Sequence variants of a minibinder against a GntR family transcriptional regulator

The starting design is an 87-residue minibinder that lays two of its strands against strands of a GntR family transcriptional regulator from Sutterellaceae. All structures and binding effects described here are computed, and none has been measured.

The target sequence, possibly one domain of the protein, is: MQTLSRVNRQPLYQQVRQILLKTIQSGEWKPGEKIPIEPVLAQQVGVSIGTLRRAVETLVNDGILLRREGAGTFVRTYRDQGYWNAFQIFRNLDGQIRGSRGRLVTFEVTSDVDEKILSALHLSKGQEVIHIVRHWISIKTGTEEIVSIDESFLVKEKFSKFTLDYFLTHFRTGESFYEFFDREFNVVILSQKCAVHYECLDRERAAKLHVPEHFEALCTERLSLTFGYEPVEYRINRGRVDVTKVFFDLS

The starting binder sequence is: MTVELDFSDDPDRPLVKITDDDGDVLERRVDLLSFVYDSPNRVLIEYRDDDGDLRIADIRFRGNKADIDVRPAESPTEFAERHLYPR

Along the binder's first strand and the residue preceding it, Met1, Val3 and Leu5 form backbone hydrogen bonds with target Leu250, Phe248 and Val246. In its fourth strand, Phe35 and Tyr37 pair likewise with target Val196 and Cys194. Binder Phe7 rests among target Val196, Tyr198, Leu218 and Val241. Each candidate is made from the best design so far, called the parent sequence, and mutated positions always belong to the binder.

The first candidate combines Leu5Tyr and Ser39His. Leu5 lies against target Val196, while Ser39 hydrogen bonds to the backbone of target Gln192. The model suggests that the pair leaves affinity far lower than before. No reliable pose emerges; tyrosine may be too bulky for the space at position 5, although either mutation could be responsible.

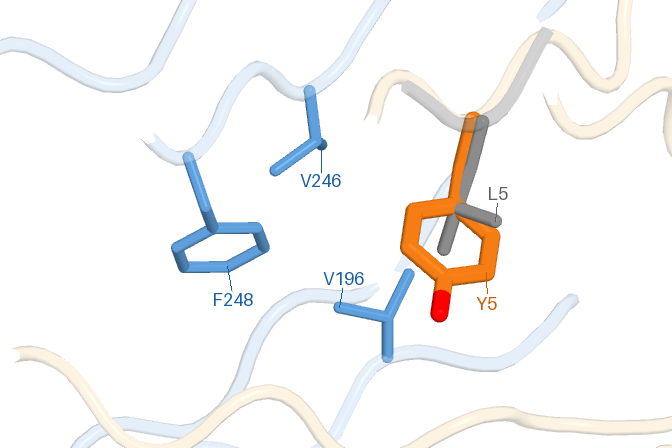
Leu5Tyr beside target Val196, Val246 and Phe248, with the old side chain gray, the new one orange and target residues blue. Here and below, any dashes link polar atoms that lie close in one sampled model; the description keeps to bonds found in a majority of the models.

Tyr37Met and Asp38Thr alter the fourth strand, where Tyr37 touches target Phe248 and Leu250 and Asp38 forms a salt bridge with target Lys193. The predicted outcome is a less stable complex. The binder cannot be placed with confidence, but losing an aromatic ring and a charge pair together is a plausible cause.

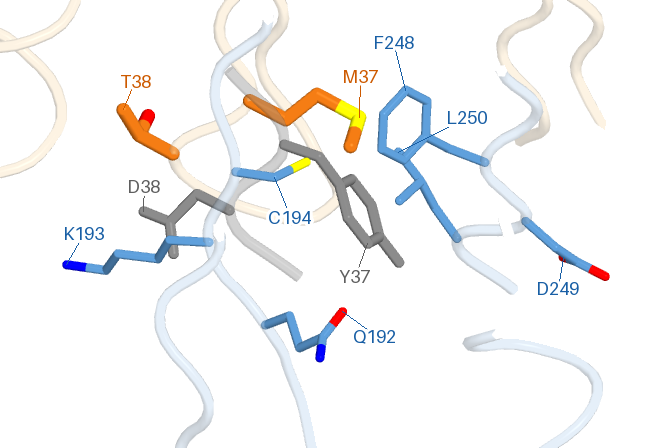
Tyr37Met and Asp38Thr near target Lys193, Cys194, Phe248 and Leu250.

Val43Gly removes a fifth-strand side chain that meets target Leu250, and His83Met changes a helix residue without a lasting target contact. For this variant, computed affinity falls relative to the parent sequence. Its pose is uncertain; glycine may both forfeit nonpolar contact and loosen the strand.

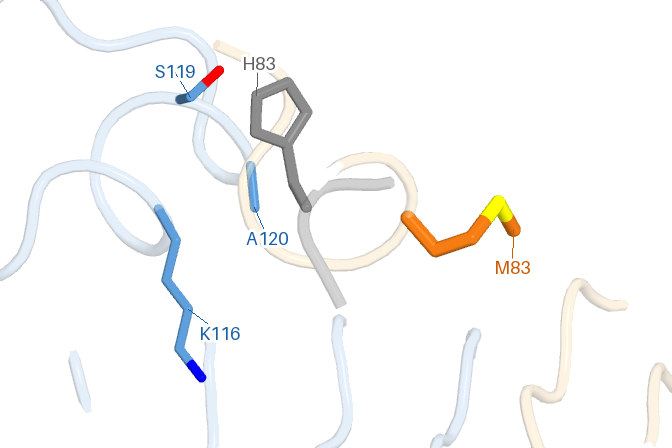
His83Met, laid onto the parent's pose, near target Lys116, Ser119 and Ala120.

Ile45Arg, in the fifth strand, and Gly63Tyr, in a loop, replace residues that do not steadily engage the target. If both are made, the binder is expected to bind much worse. No dependable pose is found, and the harm may lie in the binder's own fold.

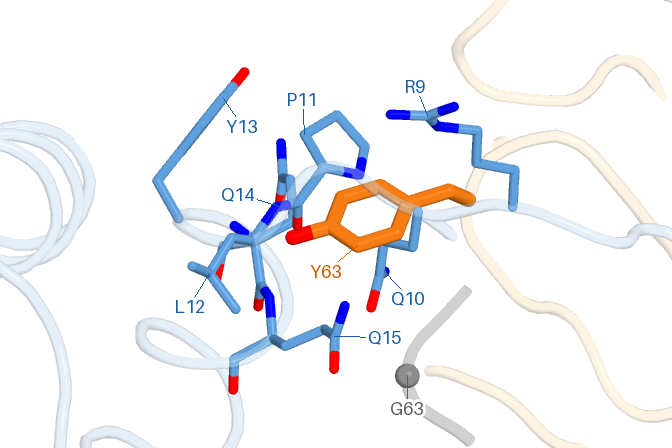
Gly63Tyr, laid onto the parent's pose, near target Arg9 through Gln15.

Ser39Lys replaces the serine bonded to target Gln192, while Phe79Gln changes a helix residue with no regular partner on the target. Versus the parent sequence, this variant is predicted to be by far the weaker binder. Without a trustworthy pose, contacts cannot explain the loss.

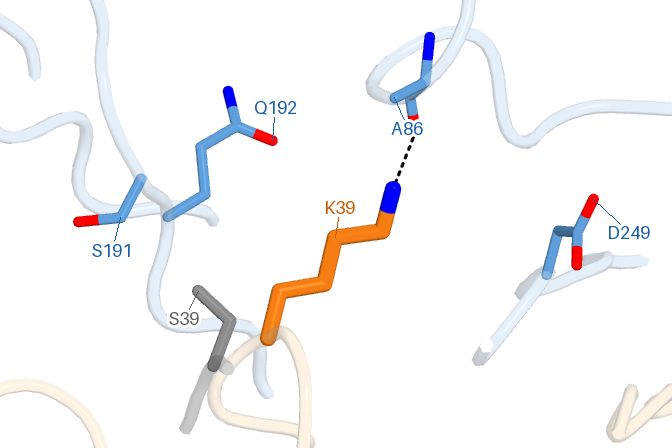
Ser39Lys near target Ser191, Gln192 and Asp249.

Ile45Glu and Ala80Leu affect a strand and a helix position, neither in steady contact with the target. Carrying both, the binder is modelled as much weaker than the parent sequence. Its placement is again unresolved. Both charges tried at position 45 accompany large losses, hinting that the fold needs a nonpolar residue there, though neither is tested alone.

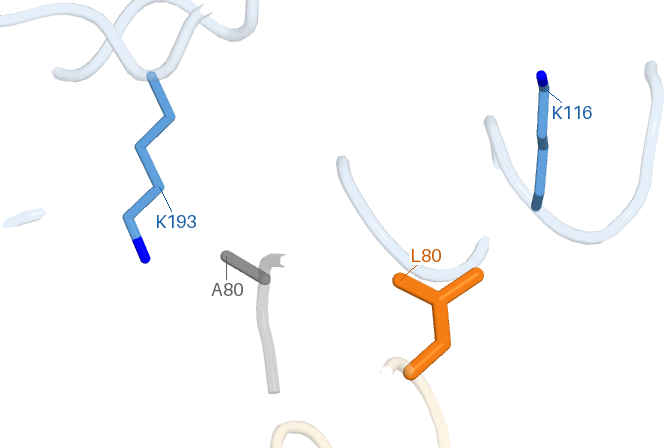
Ala80Leu, laid onto the parent's pose, near target Lys116 and Lys193.

Asp12Lys reverses the charge of a loop residue that has no lasting target contact. The model suggests that it leaves affinity far higher than before, and this candidate becomes the parent sequence. Lys12 now lies against target Tyr198. Its long side chain probably reaches an aromatic ring that the short, acidic aspartate suits poorly.

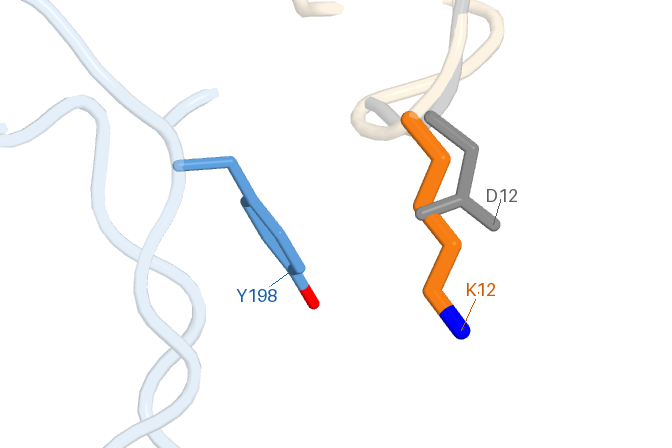
Asp12Lys beside target Tyr198.

Leu5Val and Leu84Ile introduce beta-branched side chains. Leu5 touches target Val196, and Leu84, in the helix, meets target Lys193 and Ala195. The computed outcome is a destabilized complex. Val5 keeps its backbone bond but touches target Val246 instead of Val196, Ile84 retains only Lys193, and binder Lys12 leaves target Tyr198. Valine may be too short to reach across to the other target strand.

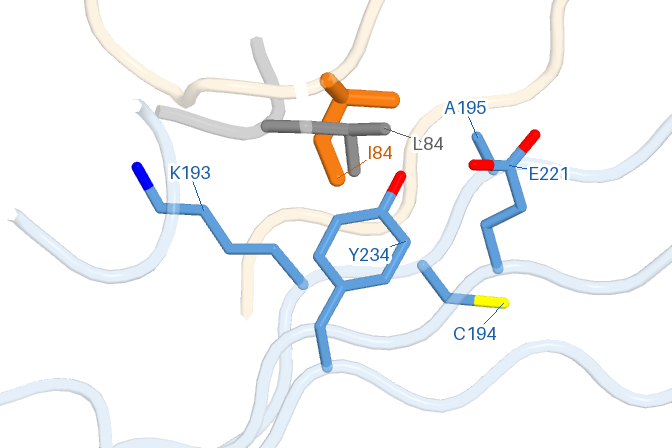
Leu84Ile near target Lys193, Cys194 and Ala195.

Leu84Ile is next paired with Ser34Tyr, which replaces a fourth-strand serine that only grazes target Val196. For this variant, predicted affinity rises, and both mutations pass into the parent sequence. Tyr34 rests on target His197, and Ile84 on target Ala195. The new aromatic contact may supply the gain, though it is not isolated. Since Ile84 appears in both a gain and a loss, suspicion for the preceding result falls on Leu5Val.

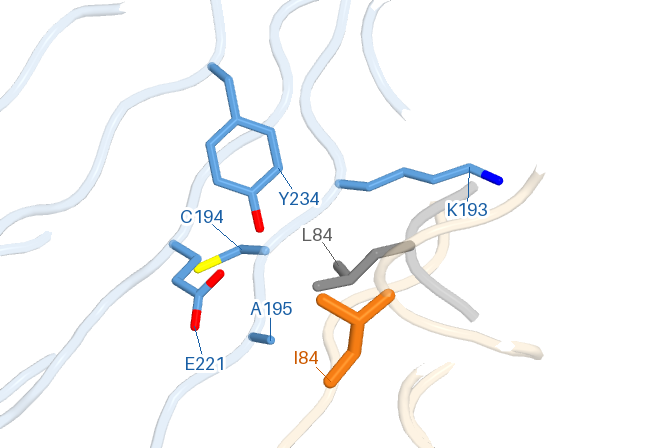
Leu84Ile amid target Lys193, Ala195, Glu221 and Tyr234.

Tyr37Met replaces a ring that touches target Cys194, Phe248 and Leu250, and Pro86Phe enlarges a loop residue that brushes target Ser119 and Ala120. With both made, the binder is expected to bind far worse. Met37 loses Leu250, and although Phe86 reaches a patch including target Leu223 and Tyr234, the pose shifts and binder Lys12 parts from target Tyr198. The new ring seems to gain its contacts at the expense of existing ones.

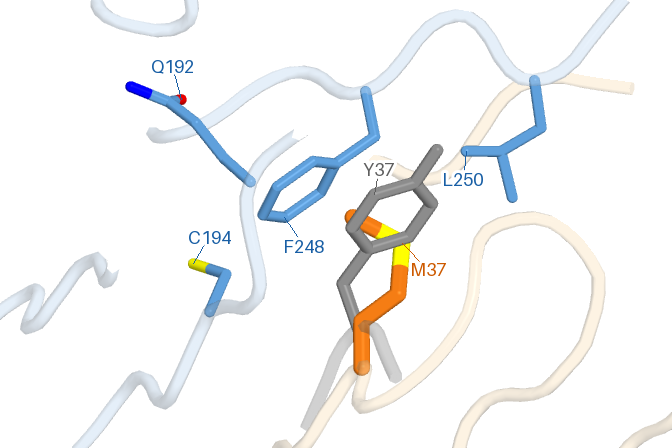
Tyr37Met near target Cys194, Phe248 and Leu250.

Tyr85Asp alters a loop residue that, in the parent sequence, lies against target Lys116 and Tyr234 and hydrogen bonds to target Glu221. Versus that parent, the variant is predicted to be much the weaker binder. Asp85 holds no steady contact, probably because it is too short to fill the site and is repelled by Glu221.

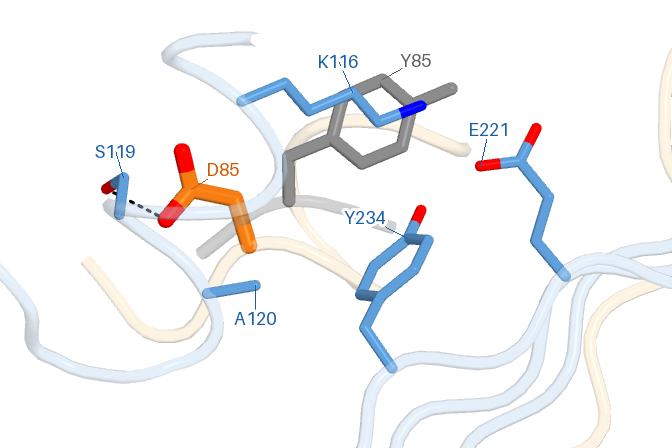
Tyr85Asp near target Lys116, Glu221 and Tyr234.

Leu32Pro changes a loop residue that only skims target Val196. Carrying it, the binder is computed to be far weaker than the parent sequence. Pro32 has no lasting target contact, but so small a change in contact explains little. Proline may instead distort the backbone leading into the fourth strand.

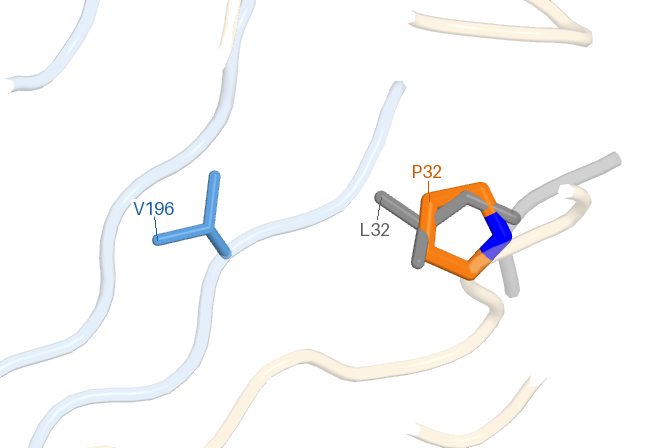
Leu32Pro near target Val196.

Glu4Met replaces a first-strand residue that touches target Lys245 and forms a salt bridge with it, while Phe79Val shrinks a helix residue without steady target contact. The model suggests that the pair leaves affinity higher than before, and both join the parent sequence. Met4 still lies along Lys245; binder Val36 regains target Ala195, while binder Tyr37 loses target Phe248. The salt bridge appears dispensable, perhaps because methionine suits the hydrocarbon stem of lysine, but either mutation could provide the gain.

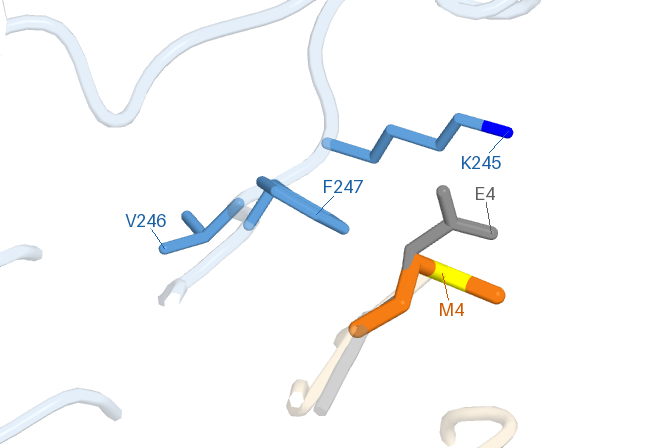
Glu4Met beside target Lys245, Val246 and Phe247.

Val3Ile enlarges a residue paired by its backbone with target Phe248, and Leu32Phe enlarges the loop residue skimming target Val196. The predicted outcome is a greatly destabilized complex. Ile3 keeps its backbone bond and adds contact with target Leu250, while Phe32 finds no steady partner. These contacts do not explain the loss, although together with Leu32Pro it hints that the loop prefers leucine.

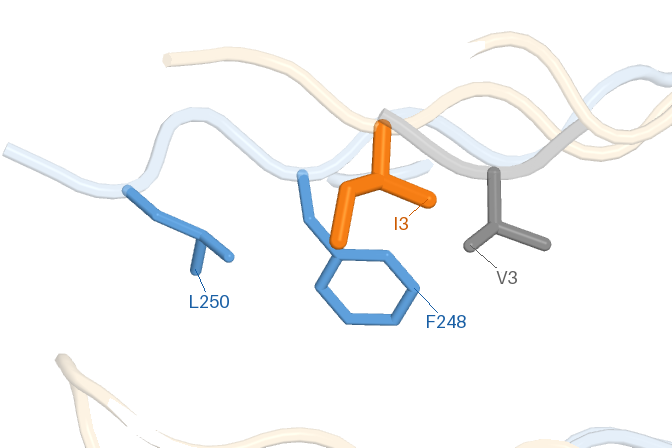
Val3Ile beside target Phe248 and Leu250.

Met1Val changes the terminal residue bonded to target Leu250, and Tyr34Arg replaces the ring resting on target His197. For this variant, modelled affinity falls sharply. Val1 keeps the backbone bond and Arg34 hydrogen bonds to His197, but binder Pro11 and Ile84 lose target Val241 and Cys194, respectively. A flexible polar contact may be a poor substitute for aromatic packing, though Val1 could also contribute.

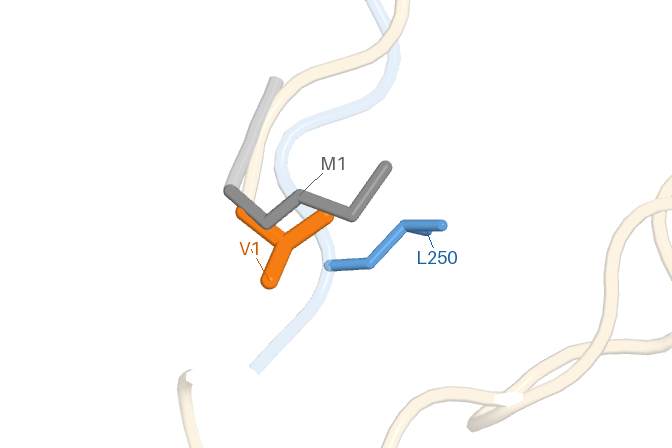
Met1Val beside target Leu250, with the parent laid onto the new pose.

Asp6Ser shortens a first-strand residue touching target Lys245, and Tyr85Phe removes the hydroxyl from the residue bonded to target Glu221. If both are made, the binder is expected to bind worse. Ser6 still touches Lys245, whereas Phe85 keeps target Tyr234 but loses Lys116 and Glu221. This points to a role for the hydroxyl, without excluding an effect of Ser6.

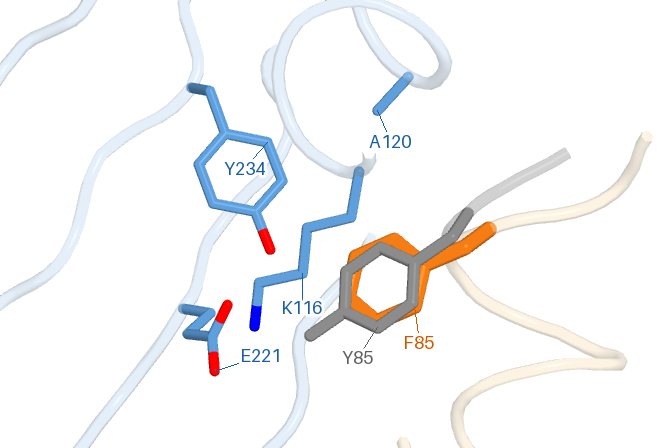
Tyr85Phe near target Lys116, Glu221 and Tyr234.

Val3Tyr adds a ring at the position paired with target Phe248, and Phe35Ile removes one lying against target Val196 and Phe248. Versus the parent sequence, this variant is predicted to be much the weaker binder. Both backbone bonds persist and Tyr3 reaches Phe248, but Ile35 loses both packing contacts and binder Phe7 leaves Val196. The added ring apparently cannot replace the one removed.

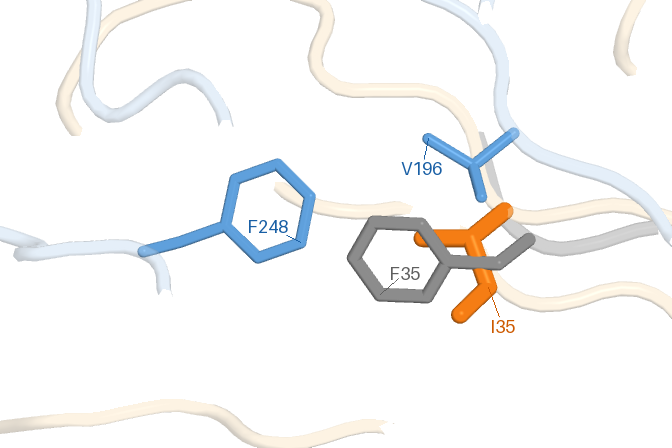
Phe35Ile near target Val196 and Phe248.

The best design of the series carries Glu4Met, Asp12Lys, Ser34Tyr, Phe79Val and Leu84Ile. It has a confidently modelled interface and is predicted to bind far better than the starting design.

Its sequence is: MTVMLDFSDDPKRPLVKITDDDGDVLERRVDLLYFVYDSPNRVLIEYRDDDGDLRIADIRFRGNKADIDVRPAESPTEVAERHIYPR

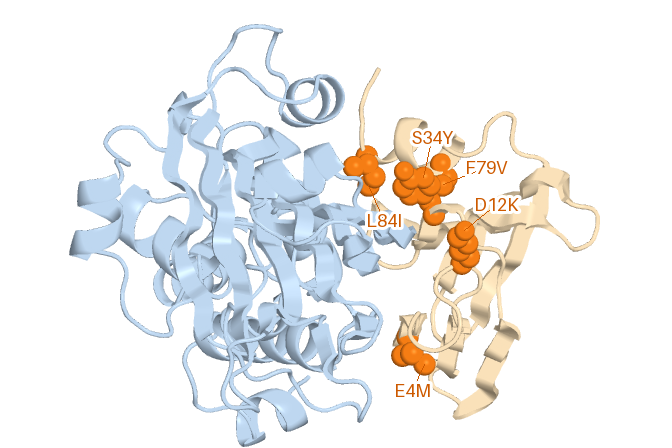
The whole final complex, with the target pale blue, the binder pale orange and side chains that differ from the start as orange spheres.

The predictions favor a binder that pairs its backbone with two stretches of the target: positions 1, 3 and 5 with Leu250, Phe248 and Val246, and positions 35 and 37 with Val196 and Cys194. Large nonpolar or aromatic side chains, here Leu5, Phe7, Phe35 and Tyr37, cover the adjoining hydrophobic surface. Single mutations support lysine at position 12, against target Tyr198, and tyrosine at 85, beside target Glu221 and Tyr234. Tyrosine at 34, methionine at 4, valine at 79 and isoleucine at 84 are favored only as members of pairs.

The predictions disfavor proline at position 32 and aspartate at 85. Less certainly, since these mutations come in pairs, they disfavor changing the size of Leu5, removing the rings at 34, 35 or 37, glycine at 43, charge at 45, and added bulk at 3, 39 or 86. They appear to reward new contacts chiefly when the existing packing and the binder's fold are largely preserved.